# Tuning a minibinder against a TerB family protein

The target was a TerB family tellurite resistance protein from Bacteroidota, or possibly one domain of it: METAKNHALISDLIVLAKADDKIMASEYDFILRIATRMNVSQEEVDRLIEDPLPSLPIVSEIERITHFHKLILLMNVDWEAHQKEVEVVRNFGLKLGIRPGAIDQILLRTQQYENRVIPAEELIQIFQTYYN

The starting design was a 66-residue minibinder: SIEYRLSMAKAASNHAEAVVKAYQQKEANIRSGMDPEEAEREYRARVRELYAEYQRRLEEIYEAAQ

The two are predicted to dock like this:
């Protein structure tokens, strides 16, 4: 069901944010802003923080990359990635079924930008390279 | 500031979603029989529009942070 899918997606963000044992205020606010677009309430987010759902498979390859992009934006919300979060994000990319070369290119190019935001056009370019 | 960084991250997420939707629309148009070169031109035009909107949003976020 769409609600269960949205809760699983939010849970992935929560698991990443918990990588250093606490969710920073900036991370919590980013998660809430994403949840709003998915019609997931703050009360539901707070329940998922207590008990995250397992990741669900995402069939569409471009949707996998879009979800991975949100994980990277969360990791970099304060413009400094923690070492534990980098490993968690990498493992999420692998679990999502994104080819390791695409994961590596996305992470490498993200680090080249002063604000740690890879442009969406580059995401599409990387997707096309590794899925053609 | 924290609010500036959060607004920037949200703007980037919204822009990426919009570009991906434009890409998916291109692929759907080709599957429906549109000339691939025409679909590519429409996609690139849409991406230019989305980028201009994104840049205006970034300017607003910067100005609000002054």
């Amino acid at each position: 069901m769409e609600t269960a899918k949205n809760h699983a997606l939010i849970s992935d963000l929560i698991v990443l944010a918990k990588a250093d044992d606490k969710i920073m205020a900036s991370e919590y606010d980013f998660i809430l802003r994403i949840a709003t677009r998915m019609n997931v309430s703050q009360e539901e987010v707070d329940r998922l923080i207590e008990d995250p759902l397992p990741s669900l498979p995402i069939v569409s390859e471009i949707e996998r990359i879009t979800h991975f992009h949100k994980l990277i934006l969360l990791m970099n919300v304060d413009w400094e990635a923690h070492q534990k979060e980098v490993e968690v994000v990498r493992n999420f990319g692998l679990k999502l079924g994104i080819r390791p070369g695409a994961i590596d290119q996305i992470l490498l190019r993200t680090q080249q930008y002063e604000n740690r935001v890879i442009p969406a056009e580059e995401l599409i370019q990387i997707f096309q390279t590794y899925y053609n | 500031s924290i609010e500036y960084r959060l607004s920037m991250a949200k703007a980037a997420s919204n822009h990426a979603e919009a570009v991906v939707k434009a890409y998916q629309q291109k692929e759907a148009n080709i599957r429906s029989g549109m000339d691939p070169e025409e679909a590519e031109r429409e996609y690139r035009a849409r991406v230019r529009e989305l980028y201009a909107e994104y840049q205006r949003r970034l300017e607003e976020i910067y100005e609000a942070a002054q």

The target's site was mostly helical, with hydrophobic residues such as F30, L73, V77 and I124 lying among the charged R33, R37, K70 and E121. Helix 1 of the binder supplied most of the contacts, while helix 2 reached target E121.

All structures were computed, as was every verdict on whether binding rose, fell or held steady; nothing was measured. Each design was built from and compared with the best so far, called the reference.

## Along binder helix 1

H15→Y was predicted to be harmful. The histidine had only brushed target A120 and E121, and the tyrosine design could not be placed reliably, so the contacts left the loss unexplained.

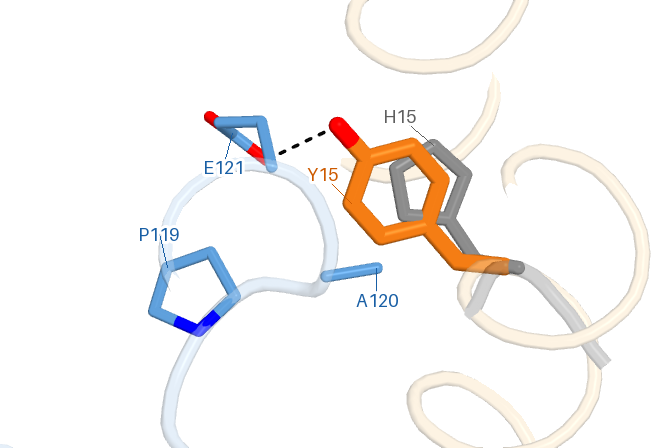
H15→Y beside target P119, A120 and E121, with the old side chain in gray, the new one in orange and target residues in blue. The close-ups each come from a single predicted structure, whose polar contacts are dashed; the text goes by what most predictions agree on, which may be fewer bonds.

E17→W gave a poorer predicted binder. The glutamate had formed salt bridges with target R37 and K70. No dependable model of the complex emerged, but a neutral, bulky ring presumably could not replace that charge pairing.

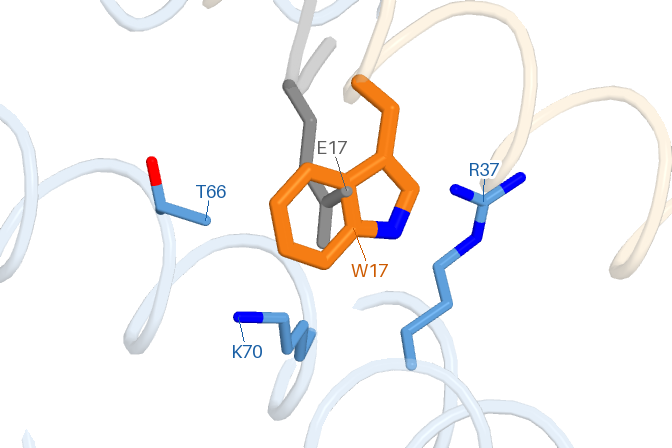
E17→W with target R37, T66 and K70.

Together, R5→F and H15→I were expected to hurt badly. Binder R5 had rested against target D78 and W79, while H15 made only a glancing contact. The new binding mode was uncertain, and neither substitution could be blamed alone.

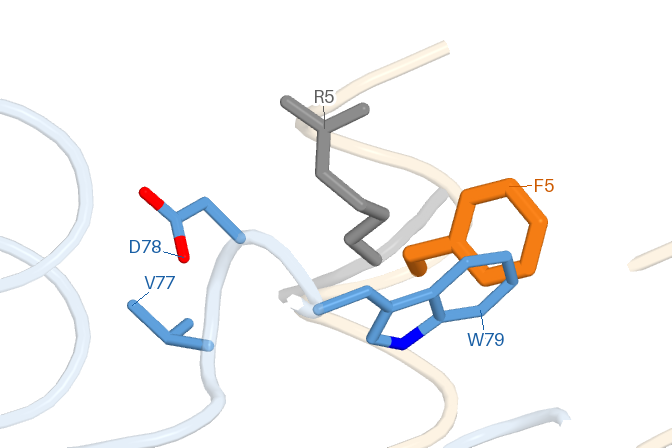
R5→F, overlaid on the reference pose, near target V77, D78 and W79.

R5→L alone was predicted to be very harmful, and it left no trustworthy placement. A branched hydrocarbon may have suited the surface beside the target's acidic D78 less well than the flexible, positive arginine.

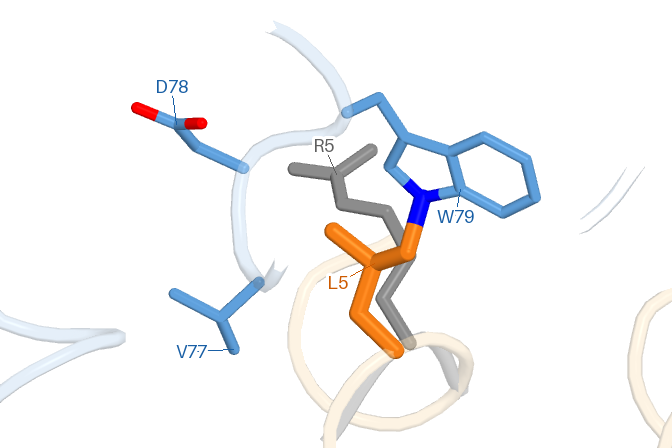
R5→L with target V77, D78 and W79.

Pairing A12→L with Y23→I produced a far poorer predicted binder with no clear docking geometry. Binder A12 had nestled against target L73 and V117, and Y23 against target I124 and F127. Crowding at the first position or loss of the ring at the second could have been responsible.

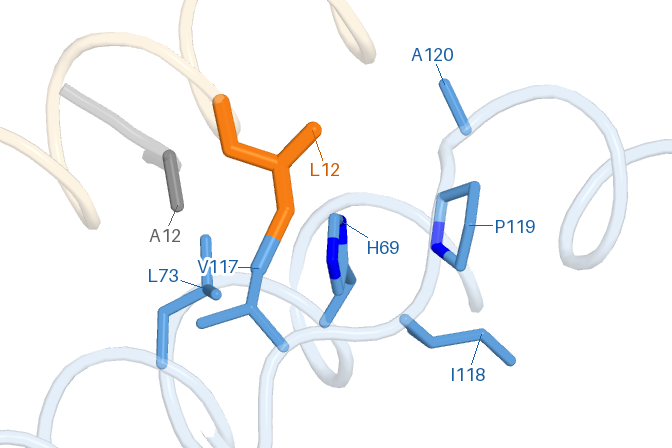
A12→L among target H69, L73, V117 and A120.

S13→P was expected to hurt severely. Serine had only grazed target I34, K70 and L73. The complex could not be modelled with confidence, but proline lacks the backbone hydrogen that a helix uses for bonding and probably distorted helix 1.

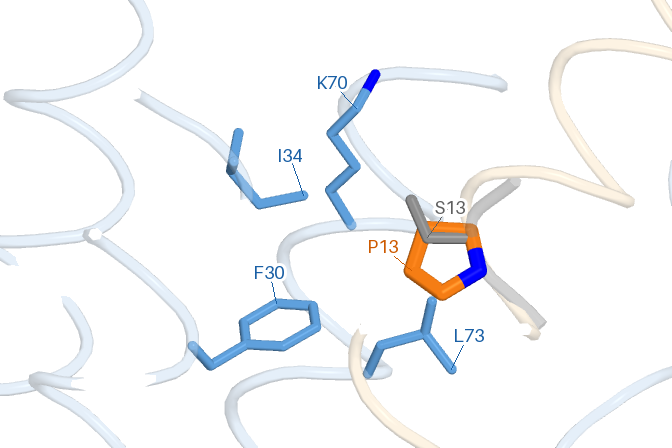
S13→P, overlaid on the reference pose, near target F30, I34, K70 and L73.

The combination of L6→Q, S13→D and N14→E was predicted to be harmless but no improvement, so the starting design remained the reference. Binder L6 had lain against target D29, F30, R33 and V77, whereas glutamine met S26 instead. Position 14 lost its hydrogen bond to target R37, but the binder's new D13 formed a salt bridge with that arginine and touched target L73. These gains and losses may have cancelled.

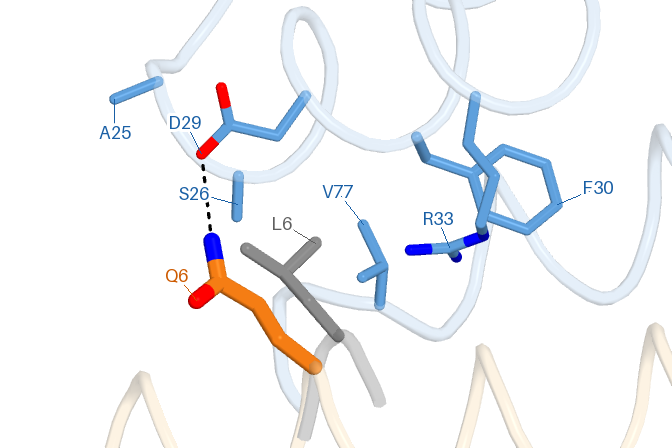
L6→Q with target S26, D29, F30, R33 and V77.

## Binder helix 2 and target E121

Y51→N was predicted to be helpful. Tyrosine had scarcely met target E121, whereas the shorter asparagine formed a hydrogen bond with it. An amide is a good donor for such a bond, which plausibly explained the gain. This design became the reference.

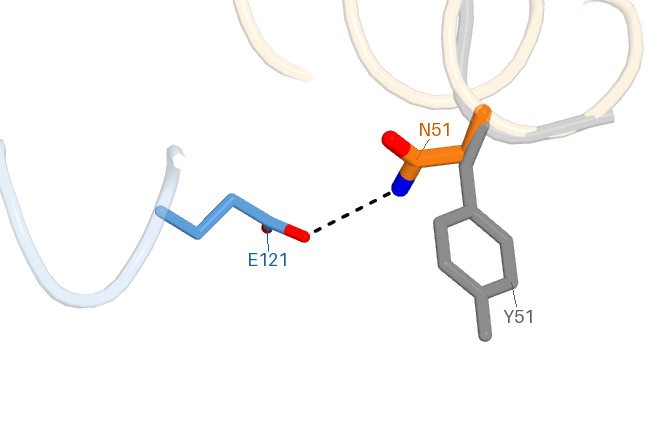
Y51→N beside target E121.

## The face between target F30 and I124

Back on helix 1, L6→R made a much poorer predicted binder. Leucine had covered target D29, F30 and V77. Where the arginine would sit was unclear, but its long, charged side chain may have fitted this largely hydrophobic patch worse than either leucine or the neutral glutamine tolerated earlier in combination.

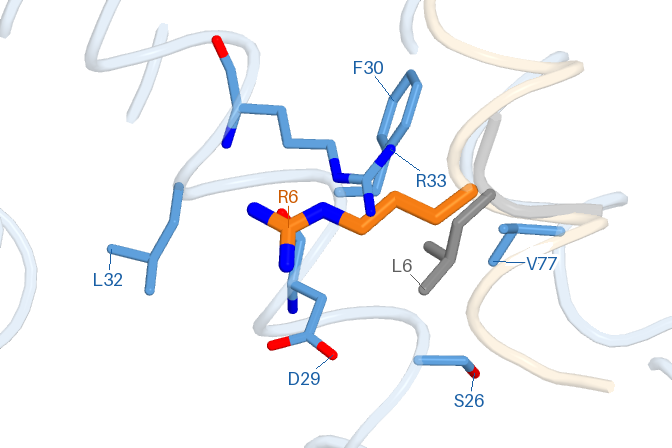
L6→R, overlaid on the reference pose, near target D29, F30, R33 and V77.

S13→I was predicted to be strongly harmful. Serine had made only light contact with target I34, K70 and L73, and the new design found no convincing fit. With the helix seated as it was in this reference, a branched side chain may have lacked room.

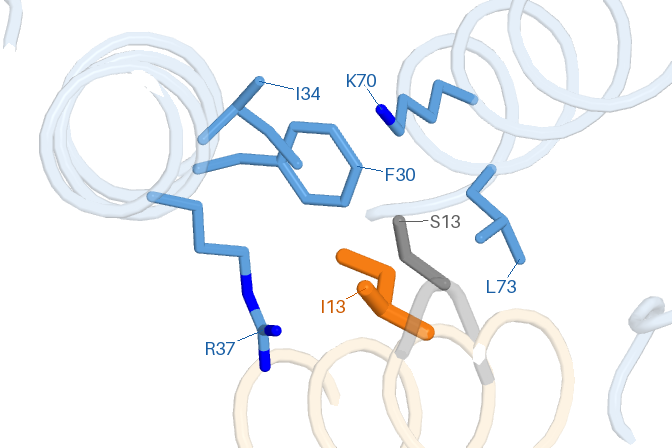
S13→I with target I34, R37, K70 and L73.

A design with N14→S, A16→I and Y23→M left predicted binding about level and was not kept. Isoleucine pressed against target H69, A120 and L123, which alanine had hardly reached. However, serine lost the hydrogen bond to target R37, and methionine kept target I124 while trading F127 for I62. Binder L6 and A9 also left target F30, so better filling at position 16 may have been offset elsewhere.

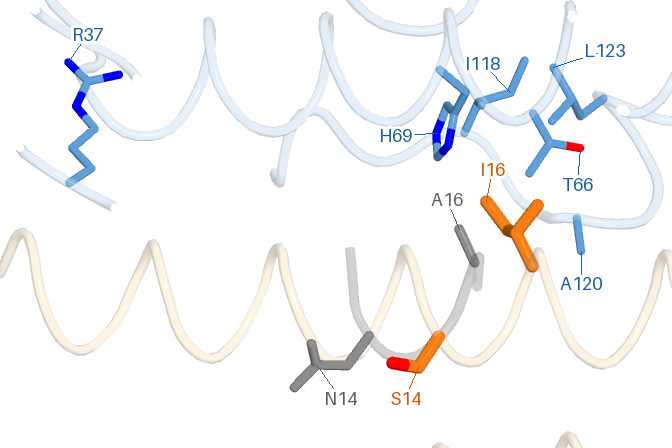
A16→I and N14→S with target R37, H69, A120 and L123.

A12→F was expected to hurt greatly, and its modelled position was unreliable. Alanine had fitted against target L73 and V117. Taken with the earlier design containing A12→L, this suggested a space too tight for a large side chain.

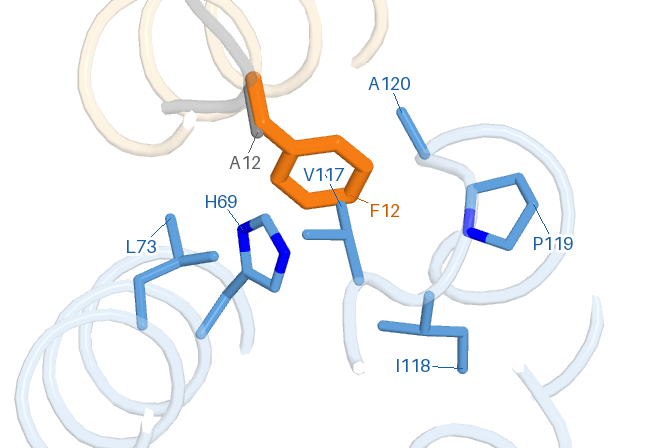
A12→F, overlaid on the reference pose, near target H69, L73 and V117.

S13→R with N51→L yielded a far poorer predicted binder whose placement remained unresolved. Leucine could not keep the side-chain hydrogen bond to target E121, and arginine would have brought positive charge near target R37 and K70. Either could have contributed.

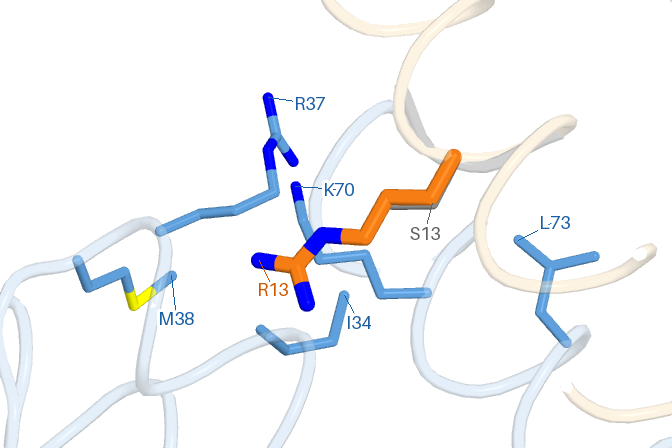
S13→R, overlaid on the reference pose, near target I34, R37, M38 and K70.

Made together, S7→D, K10→F and A16→L were predicted to be very helpful. Serine had skimmed target R33, whereas aspartate formed a salt bridge with target R37. Lysine had lain against the similarly charged R33, whereas phenylalanine settled onto target I34, R37, M38 and L74. Leucine turned alanine's faint contacts into packing against target T66, H69, A120 and L123.

Nearby, binder I2 gained target F30 and R33, and binder E3 paired with target R37, although binder R5, L6 and A9 lost some packing. Greater hydrophobic burial and better charge matching probably drove the gain, but no substitution could be credited alone. All three joined N51 in the new reference.

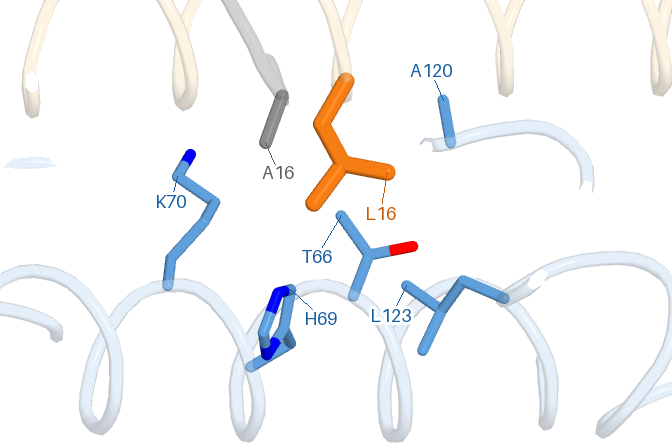
A16→L with target T66, H69, K70, A120 and L123.

## The start of helix 1 and the surface around target K70

R5→G with S13→I gave a better predicted binder, which became the reference. Arginine had leaned on target V77 and hydrogen-bonded to its backbone, and glycine kept only a trace of that contact. At position 13, serine had by now packed against target K70, and isoleucine extended this to the hydrophobic L74. Binder E17 also came near the like-charged target E2, and binder Y23 left target I62.

S13→I alone had been predicted to hurt badly in an earlier reference. The intervening substitutions or the accompanying glycine may have let the helix accommodate it, so a substitution rejected in one setting could still be worth testing in another.

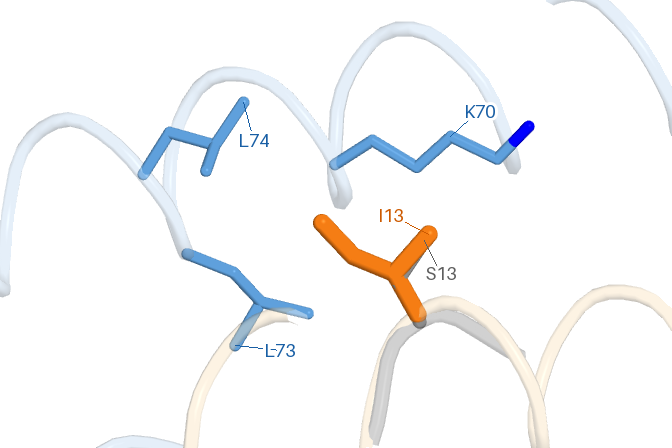
S13→I with target K70, L73 and L74.

I2→R in helix 1, combined with V47→A in helix 2, was expected to hurt. Isoleucine had rested on target F30, R33 and D78, whereas arginine moved to target A25 and S26 and formed a salt bridge with D29. Alanine kept valine's contact with target E121. The binder shifted, with its E3 losing bonds to target R33 and R37 and its L6 leaving target I34. New contacts, including a salt bridge from binder D7 to target R33, apparently did not compensate.

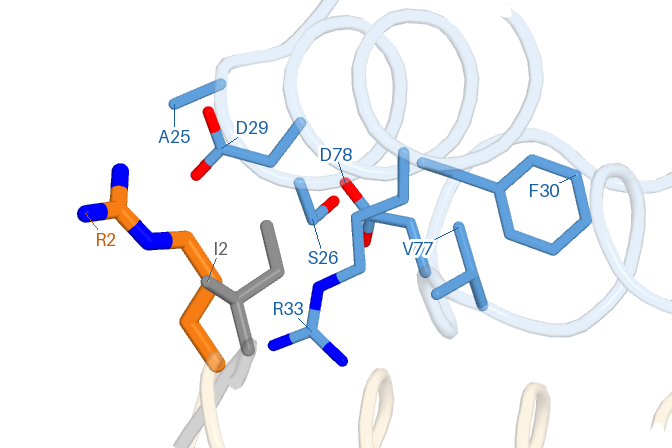
I2→R with target A25, S26, D29, F30, R33 and D78.

## The whole interface

The best design carried R5→G, S7→D, K10→F, S13→I, A16→L and Y51→N. It was a far better predicted binder than the start, with a confidently modelled interface.

Its sequence was: SIEYGLDMAFAAINHLEAVVKAYQQKEANIRSGMDPEEAEREYRARVRELNAEYQRRLEEIYEAAQ

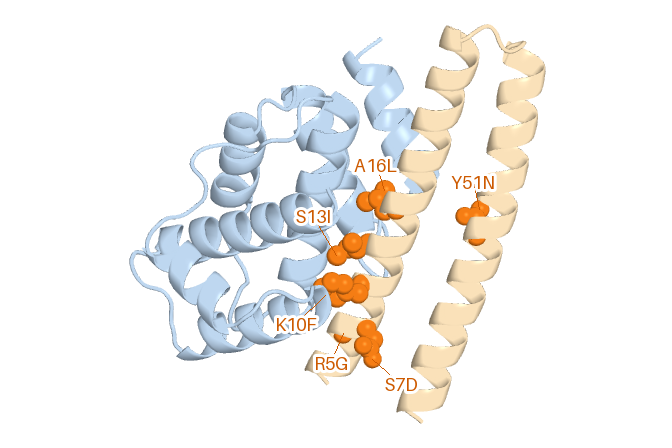
The final complex, with the target in pale blue, the binder in pale orange and side chains that differ from the start as orange spheres.

The predictions favored a hydrophobic stripe along binder helix 1. At one end, I2 and L6 covered target F30, and the aromatic F10 lay on target I34, M38 and L74. In the middle, I13 met target K70 and L74, while L16 filled the surface around target H69 and L123. At the far end, V19, V20 and Y23 met target A120, I62 and the I124/F127 patch, respectively. Several of these residues arrived in groups, so their separate worth remained unknown.

Around that stripe, the predictions favored acidic side chains at binder positions 3, 7 and 17, facing target R33, R37 and K70. They also favored a small residue at position 12 and a short hydrogen-bond donor at 51 for target E121. They argued against bulk at 12, proline at 13, arginine at 6, leucine at 5, tyrosine at 15 and tryptophan at 17. Isoleucine at 13 was favored only alongside the other helix 1 substitutions.